# Shaping an antibody Fv against SdhE

A tryptophan, set among arginines where a helix gives way to a loop, marks this site on the FAD assembly factor SdhE from Pseudomonadota. Structures and binding effects here are all computed, and none of these binders has been made or assayed.

Target: MTEIQFKRARWRSRRGMRELDVLLNRFIDTHYKDLSAVTRNAFDALLKESDIDLYAWLTGRTAPSNAEFRLLVALIRGCSN

Starting Fv: VH: QVQLTESGPGLVAPSQSLSITCTVSGFPLADFFIHWVRQPPGKGLEWLVVIDYDGEQYYNSALKSRLSISKDNSKSQVFLKMNSLQTDDTAMYYCARGLIMSYWGQGTTLTVSS VL: DIELTQSPATLSVTPGDSVSLSCRASQSVGEDLHWYQQKSHESPRLLIKYQDVKESGIPSRFSGSGSGTDFTLSINSVETEDFGMYFCQQSATDVYTFGGGTKLEIK

A model of the two together, with the target as the first chain:
């Protein structure tokens, strides 16, 4: 894992929406560097999704159709309580 | 139904001050960033200022001495003030929401004329 | 502040043509470069964020590319509804800036 990949992920985790920013920044600051390369790449792809979808997924209102995203969302939600 | 609506005086004399309001609905203002952007007639977009959800403010460097932004979360209103107006401040003024401005108001026209 | 230079200032094309619009930054903005469309008498509309991520509802004929200082918005097979102004905007610093715009007009 490179510092460039981490800085890019941290940068893209800032969405300008308080609830999203809290969830994503907490996860990335505490867990991102310890993820496998496969899981880090999936997280980077997750950050390309819309704020509407991310909000609905991370608050549990809906679930992503992508199975890898479902696992990530569960991991991120587990970090928040 | 995210909605942003700008309102202002329309016509102002040079050397006076501008006060325009962005009224938002469909989201809690306390949780989002709001920007002001202007566009002189027939010209491009000029970013003016942002206020973040915690109230921190970042300004266009060239205009910083004349601009101020504030908000009232309980009224869902963001306020832009600009001092020492000149004719080249004539423009459409927009407010927009997000870190990347994904929702925009329809804009309000300011004409600075004697 | 980071200057964004858009070229050309005007593109005159026939519907069906494919075009590329250029945005060049005075210093690296990484991938923090975004594209907006503005049709006559309308508010700007975010098309693409972070150089290549399309907003919801944006047609597949639009795509973005580039990084660092050189960025491109591509429109594959221009449609009549695509004519208007296109602006790039950077968010790499706390002071956002827009490019001067490219006008896409019918030939």
């Amino acid at each position: 894992m490179t510092e460039i990949q981490f800085k890019r992920a941290r940068w893209r985790s800032r969405r300008g929406m308080r609830e999203l920013d809290v969830l994503l920044n907490r996860f990335i600051d505490t867990h991102y560097k310890d993820l496998s390369a496969v899981t880090r790449n999936a997280f980077d792809a997750l950050l390309k999704e819309s704020d509407i979808d991310l909000y609905a997924w991370l608050t549990g209102r809906t679930a992503p159709s992508n199975a890898e995203f479902r696992l990530l969302v569960a991991l991120i939600r587990g970090c928040s309580n | 139904q995210v909605q942003l609506t700008e309102s202002g005086p329309g016509l102002v004399a040079p050397s006076q001050s501008l006060s325009i309001t962005c009224t938002v609905s469909g989201f809690p203002l306390a949780d989002f960033f709001i920007h002001w952007v202007r566009q002189p007639p027939g010209k491009g977009l000029e970013w003016l200022v942002v206020i973040d959800y915690d109230g921190e403010q970042y300004y266009n460097s060239a205009l910083k001495s004349r601009l101020s932004i504030s908000k009232d979360n309980s009224k869902s209103q963001v306020f832009l003030k600009m001092n020492s107006l000149q004719t080249d401040d004539t423009a459409m003024y927009y407010c927009a929401r997000g870190l990347i401005m994904s929702y925009w108001g329809q804009g309000t026209t300011l004409t600075v004329s004697s | 502040d980071i200057e964004l230079t858009q070229s050309p200032a005007t593109l005159s094309v026939t519907p069906g043509d494919s075009v590329s619009l250029s945005c060049r930054a005075s210093q690296s903005v990484g991938e923090d470069l975004h594209w907006y469309q503005q049709k006559s008498h309308e508010s700007p509309r975010l098309l693409i964020k972070y150089q290549d991520v399309k907003e919801s509802g944006i047609p597949s004929r639009f795509s973005g590319s580039g990084s660092g200082t050189d960025f491109t918005l591509s429109i594959n097979s221009v449609e009549t509804e695509d004519f208007g102004m296109y602006f790039c905007q950077q968010s790499a610093t706390d002071v956002y800036t827009f490019g001067g715009g490219t006008k896409l007009e019918i030939k």

Numbering is sequential along each chain. Binder residues are labelled heavy or light, and unlabelled residues belong to the target. Each step modifies the running best.

## Step 1. CDR-H3 and CDR-L1

Heavy L99F with light G30D is predicted to strengthen the interaction. Heavy Phe99 keeps the leucine's packing against Arg14 and Arg15, reaches Trp11, and adds a backbone hydrogen bond with Arg15. Light Asp30 forms a salt bridge with Arg8, where glycine had no steady contact. Either gain could contribute, and both mutations carry forward.

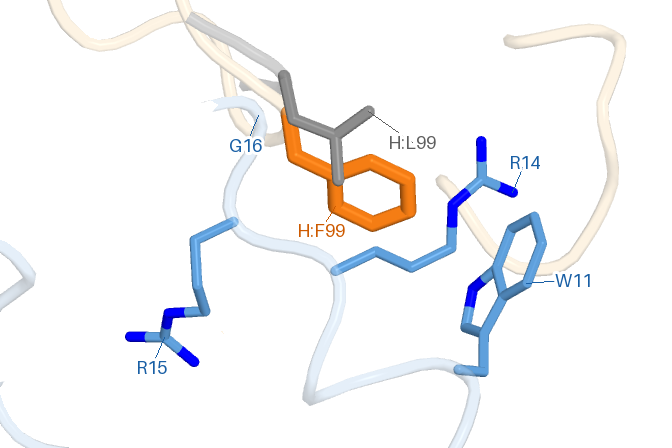
Heavy L99F beside Trp11, Arg14 and Arg15, with the old side chain gray, the new one orange and target residues blue. The close-ups each come from a single predicted structure, whose polar contacts are dashed; the text follows the consensus of the predictions, so the two can differ.

## Step 2. CDR-H1, CDR-H2 and CDR-L3

According to the model, heavy F32Y, F33D and D52R with light A92S likely enhance binding greatly. Heavy Arg52 bridges to Asp21, which the former aspartate could not do, although it lies near the like-charged Arg14. Heavy Tyr32 and Asp33 preserve contacts with Met17 and Gly16 respectively, while light Ser92 still only grazes Trp11. Light Asp94 gains a bridge to Arg14, and heavy Asp54 loses one to Arg18. All four are retained, their shares unresolved.

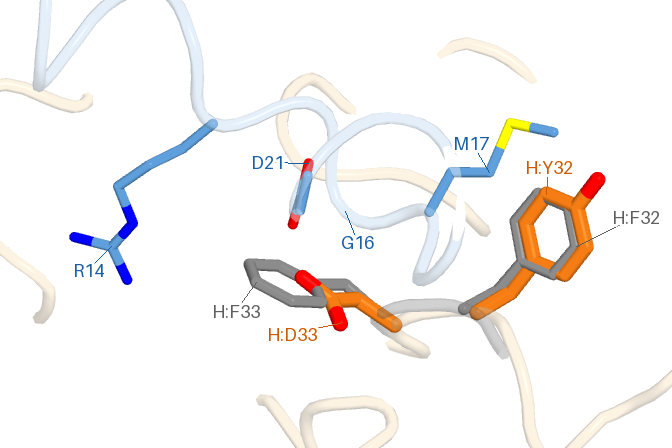
Heavy F33D and F32Y near Arg14, Gly16 and Met17.

## Step 3. The three heavy loops

The mutant with heavy D31F, Y53R and G98A should bind far less avidly than the running best. It gives up the carboxylate that paired with Arg18 and the tyrosine that covered Gly16 through Arg18 and hydrogen-bonded to Asp21. The model cannot place this variant reliably, so its contacts are unknown, and it is discarded.

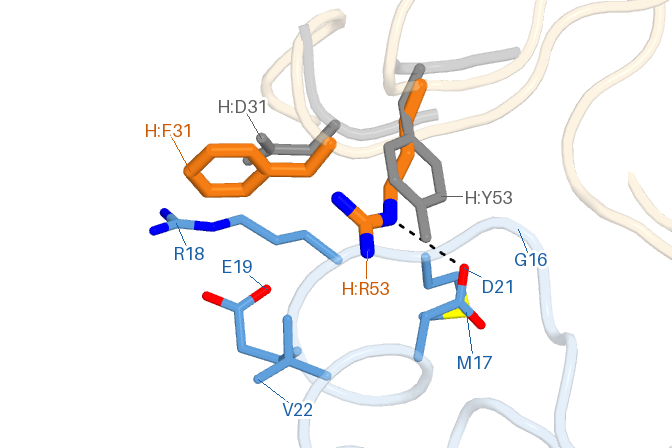
Heavy Y53R and D31F near Met17, Arg18 and Asp21.

## Step 4. CDR-H1, CDR-H2 and CDR-L3

For heavy Y32V and Y53F with light D94E, the computed binding verdict is strongly unfavorable. Heavy Val32 scarcely reaches Met17, against which tyrosine packed. Heavy Phe53 keeps its packing but lacks the hydroxyl for Asp21, and heavy Arg52 also loses that partner. Light Glu94 preserves the Arg14 bridge, so the heavy mutations are likelier causes. None is kept.

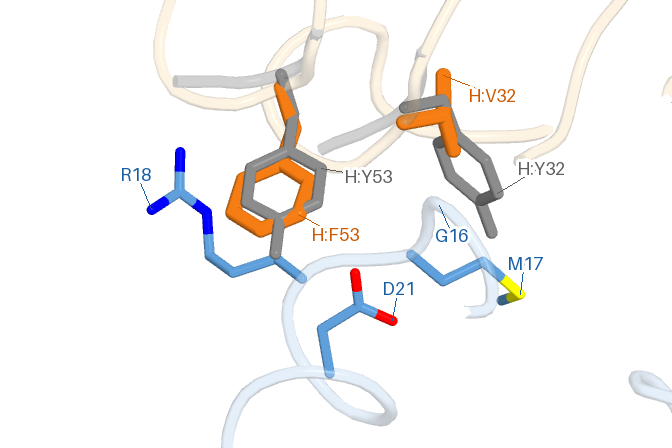
Heavy Y53F and Y32V beside Met17, Arg18 and Asp21.

## Step 5. CDR-H3 and CDR-L2

Relative to the running best, heavy I100L and S102V with light V53A improve predicted binding. Neither heavy position steadily touches the target, before or after. Light Ala53 still packs against Lys48, and its smaller size may help light Asp52 form a new bridge to that lysine. Light Asp30 regains Arg8, while heavy Arg52 releases Asp21. All three carry forward.

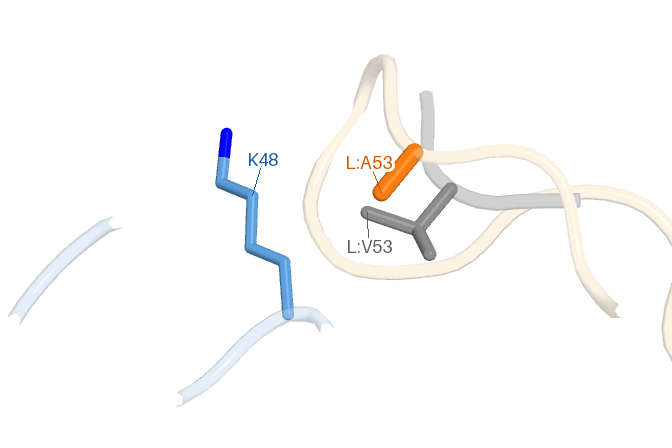
Light V53A beside Lys48.

## Step 6. CDR-L1 and CDR-L2

Light D30N with D52E is expected to leave the interaction essentially alone. Light Asn30 replaces the Arg8 salt bridge with a hydrogen bond and packing, and the longer light Glu52 still pairs with Lys48. Both partners remain engaged, which may explain the tolerance. The running best stands.

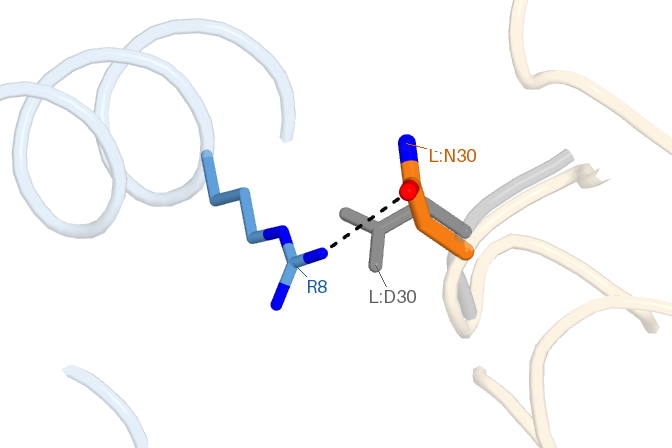
Light D30N beside Arg8.

## Step 7. CDR-H1 and CDR-H3

In the model, heavy D31N with F99V likely has little effect on binding. Heavy Asn31 holds Arg18 by hydrogen bonding in place of a salt bridge. Heavy Val99 gives up Trp11 and Arg14 but keeps its packing and backbone bond with Arg15, suggesting that the ring is dispensable. The pair is not adopted.

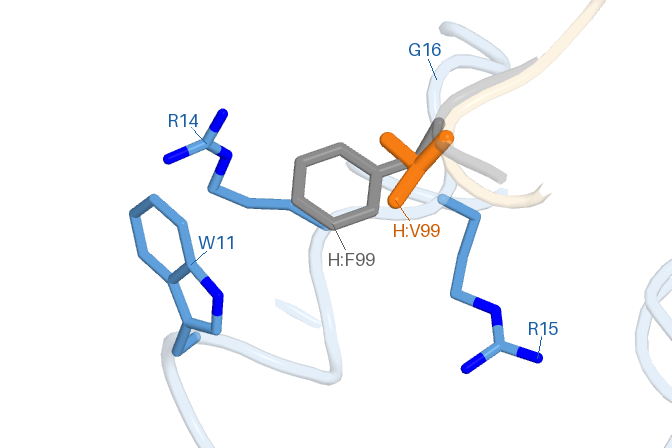
Heavy F99V beside Trp11, Arg14 and Arg15.

## Step 8. CDR-H1, CDR-H3 and CDR-L3

The variant carrying heavy Y32R and F99Y with light S92T and T93D should bind much less avidly. Heavy Arg32 stays against Met17 and adds a bridge to Glu19, but heavy Asp31 now lies near that same acid. Heavy Tyr99 hydrogen-bonds to Trp11 while losing the backbone bond with Arg15, a plausible cost. Both light positions remain marginal to Trp11. The set is dropped.

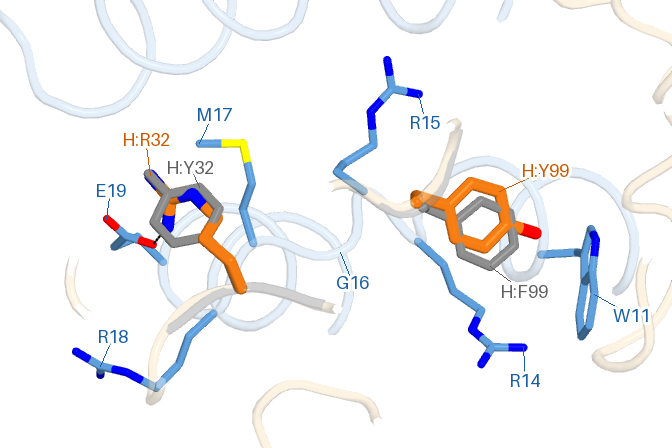
Heavy F99Y and Y32R near Trp11, Arg15, Met17 and Glu19.

## Step 9. CDR-H3

For heavy G98A with F99V, the predicted verdict on binding is favorable. Heavy Val99 again confines itself to Arg15, keeping the backbone bond, while heavy Ala98 brushes Met17 as well as Arg15 and Gly16. Light Glu31 gains a bridge to Lys48, and light Lys49 exchanges its proximity to Arg15 for packing against Glu49 and Ser50. Unlike step 7, this combination keeps heavy Asp31 and adds alanine, so either difference could matter. Both mutations are retained.

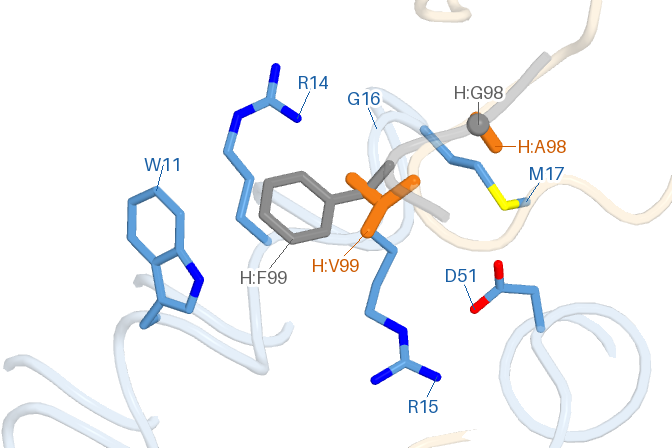
Heavy F99V and G98A near Arg15, Gly16 and Met17.

## Step 10. CDR-H1 and CDR-L3

Heavy Y32R with light D94T reduces modelled binding relative to the running best. Heavy Arg32 again bridges to Glu19, and light Thr94 packs against Trp11, which aspartate only skimmed. However, heavy Ala30 loses its backbone hydrogen bond to Arg18. Arginine may unsettle CDR-H1, though it is never tried alone. Neither mutation is kept.

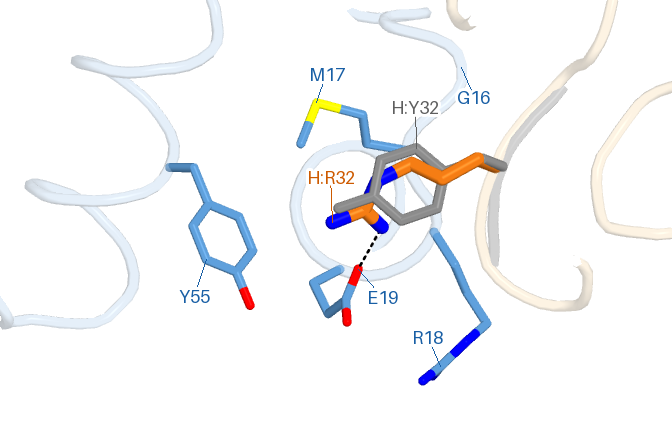
Heavy Y32R beside Met17, Arg18 and Glu19.

## Step 11. CDR-H1

Heavy D31E with D33G is predicted to weaken the interaction severely. Heavy Glu31 retains Arg18 and bonds to the backbone of Glu19, but brings two negative charges together there. Heavy Gly33 loses the aspartate's bridge to Arg14 and its backbone bond with Gly16, and heavy Ala30 releases Arg18. A loosened grip on the target loop probably explains the decline, and the pair is rejected.

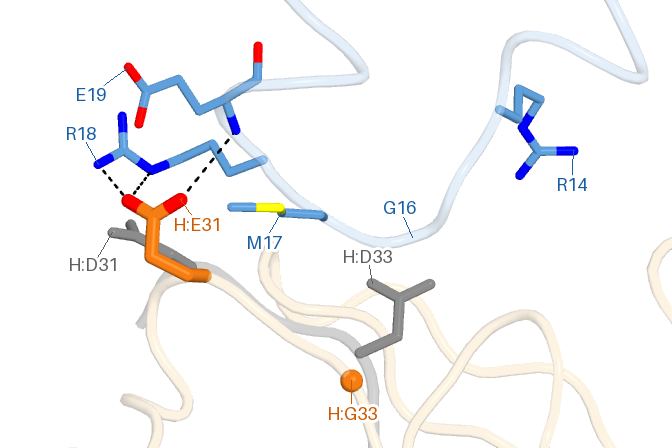
Heavy D31E and D33G near Arg14, Gly16, Arg18 and Glu19.

## Step 12. CDR-H1, CDR-H3 and CDR-L3

The model indicates that heavy Y32W, V99K and Y103F with light S91Y likely diminish binding. Heavy Trp32 keeps Met17, light Tyr91 keeps the backbone bond to Trp11, and heavy Phe103 forfeits only a faint contact with Ile52. Heavy Lys99 adds bonds to the Trp11 and Arg14 backbones but places positive charge near Arg14, which may outweigh them. Light Lys49 also leaves Glu49 and Ser50. The running best stands.

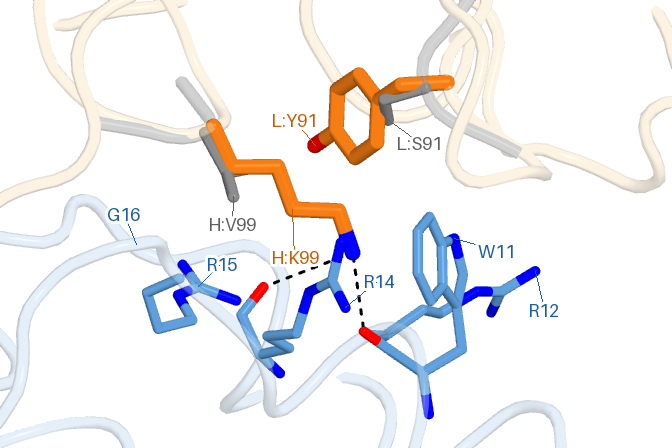
Heavy V99K and light S91Y near Trp11, Arg14 and Arg15.

## Step 13. CDR-H3

The heavy V99W and L100R mutant should bind far less avidly. Heavy Trp99 packs against Arg15 without the valine's backbone bond. Heavy Arg100 bridges to Asp51 but sits near Arg15, both of which leucine merely brushed. Light Lys49 and Tyr50 lose contacts too, suggesting that bulk and charge here displace the Fv. Both mutations are discarded.

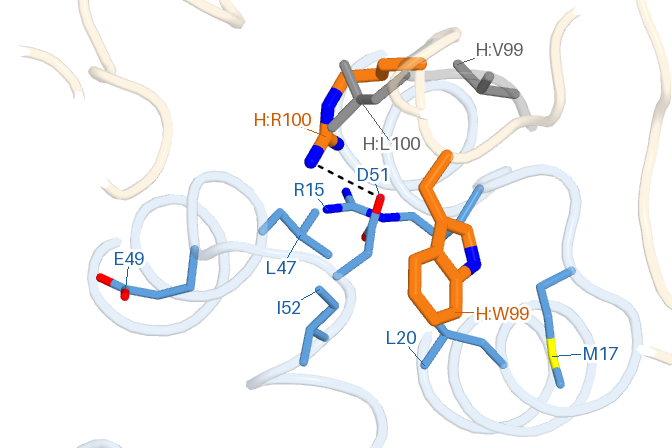
Heavy V99W and L100R near Arg15 and Asp51, with the old binder laid onto the new pose.

## Step 14. CDR-H2 and CDR-L1

For heavy Y53R with light E31R, the computed binding verdict is neutral. Heavy Arg53 trades packing on Gly16 and Met17 for a bridge to Asp21. Light Arg31 replaces bridges to Arg12 and Lys48 with like-charge proximity, while light Asp30 takes over Arg12. Heavy Ala30 and Asp31 each lose a bond to Arg18, so the contacts hardly explain the tolerance. The pair is not adopted.

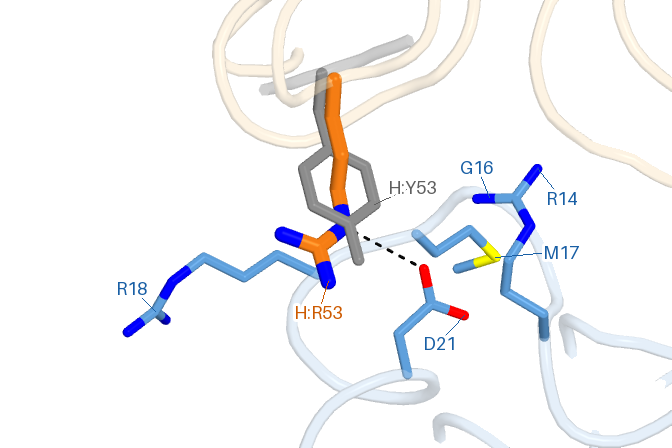
Heavy Y53R beside Arg18 and Asp21.

## Step 15. CDR-H2, CDR-L2 and CDR-L3

Heavy Y53P with light A53S and S92R does essentially nothing to predicted binding. Proline abandons the tyrosine's packing and its bond to Asp21. New hydrogen bonds, from light Ser53 to the Lys48 backbone and light Ser56 to Ser50, may compensate. Light Arg92 stays marginal to Trp11. None carries forward.

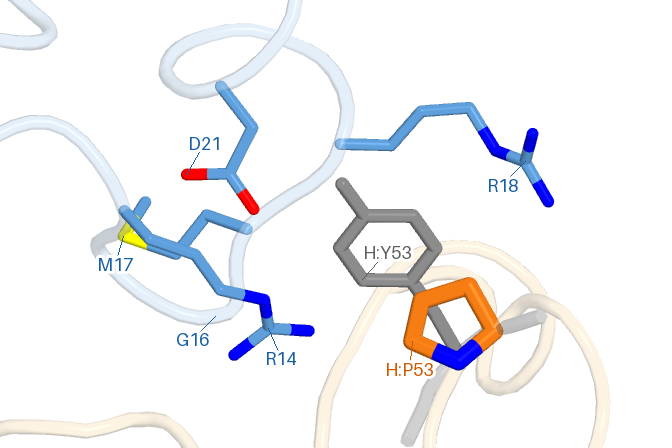
Heavy Y53P near Arg14, Arg18 and Asp21.

## Step 16. CDR-H2 and CDR-L1

Heavy Y53I with light E31N is expected to leave the interaction much as it is. Heavy Ile53 covers Gly16 through Arg18 but misses Asp21, and light Asn31 gives up both salt bridges. Neither original side chain therefore appears essential, despite its many contacts. The running best is unchanged.

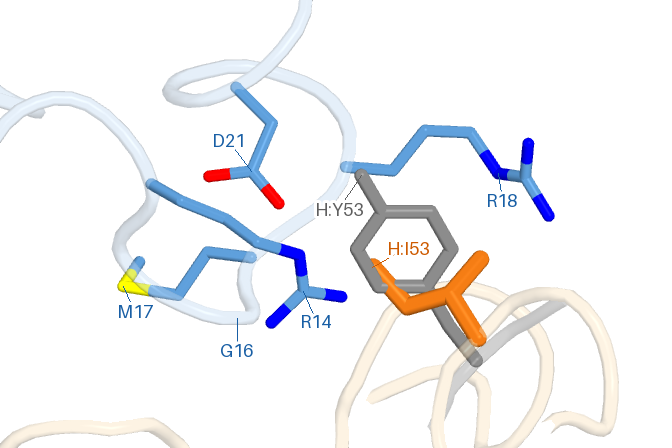
Heavy Y53I beside Gly16, Met17 and Arg18.

## Step 17. CDR-H1, CDR-H3 and CDR-L2

By the model's account, heavy Y32Q, D33K and L100G with light A53D likely diminish binding sharply. No dependable arrangement of the complex emerges. Reversing the charge that paired with Arg14 and removing the ring against Met17 are plausible causes, but the other mutations cannot be excluded. All four are dropped.

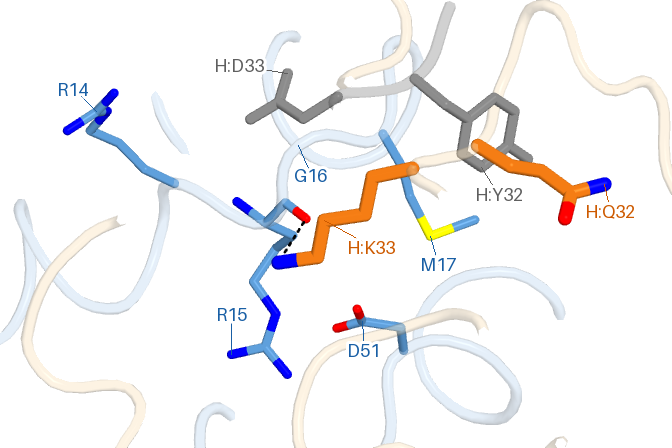
Heavy D33K and Y32Q near Arg14, Gly16 and Met17.

## The resulting design

The best design overall comes from step 9 and is predicted to bind far better than the starting Fv, with a confidently modelled interface. It carries heavy F32Y, F33D, D52R, G98A, L99V, I100L and S102V, and light G30D, V53A and A92S.

Final Fv: VH: QVQLTESGPGLVAPSQSLSITCTVSGFPLADYDIHWVRQPPGKGLEWLVVIRYDGEQYYNSALKSRLSISKDNSKSQVFLKMNSLQTDDTAMYYCARAVLMVYWGQGTTLTVSS VL: DIELTQSPATLSVTPGDSVSLSCRASQSVDEDLHWYQQKSHESPRLLIKYQDAKESGIPSRFSGSGSGTDFTLSINSVETEDFGMYFCQQSSTDVYTFGGGTKLEIK

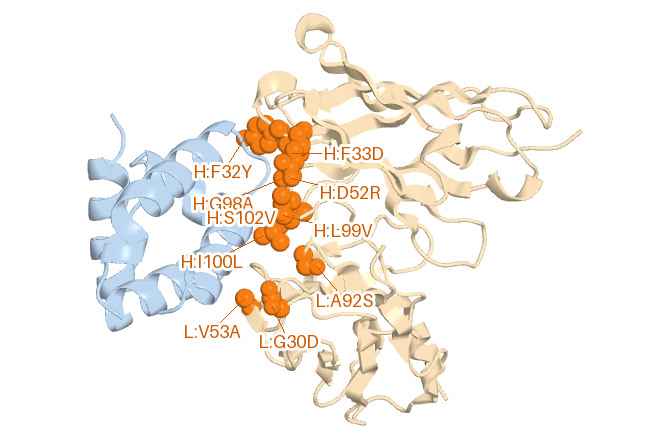
The final complex, with the target pale blue, the binder pale orange and side chains that differ from the start as orange spheres.

## What the predictions favor

Because mutations come in groups, preferences at single positions are inferences. The predictions favor backbone hydrogen bonds along the target's Arg15, Gly16 and Arg18, supplied by heavy positions 99, 33, 31 and 30. Around these, they favor aspartate at heavy 33 for Arg14, aspartate or asparagine at heavy 31 for Arg18, and tyrosine at heavy 32 against Met17. Heavy 99 suits an apolar valine or phenylalanine, with valine beside heavy Ala98 in the best design.

On the light chain, the favored arrangement places Tyr50 against Arg12, Arg15 and Lys48, an acid at 52 and a small residue at 53 beside Lys48, and the backbone of 91 against Trp11. Heavy 53 and light 31 accept varied chemistry in several combinations.

The predictions argue against new positive charge at heavy 32, 33, 99 and 100, against shrinking heavy 32 or 33, and against side chains at heavy 99 that cost the backbone bond with Arg15. An added salt bridge does not by itself signal better predicted binding when the grip on this loop suffers.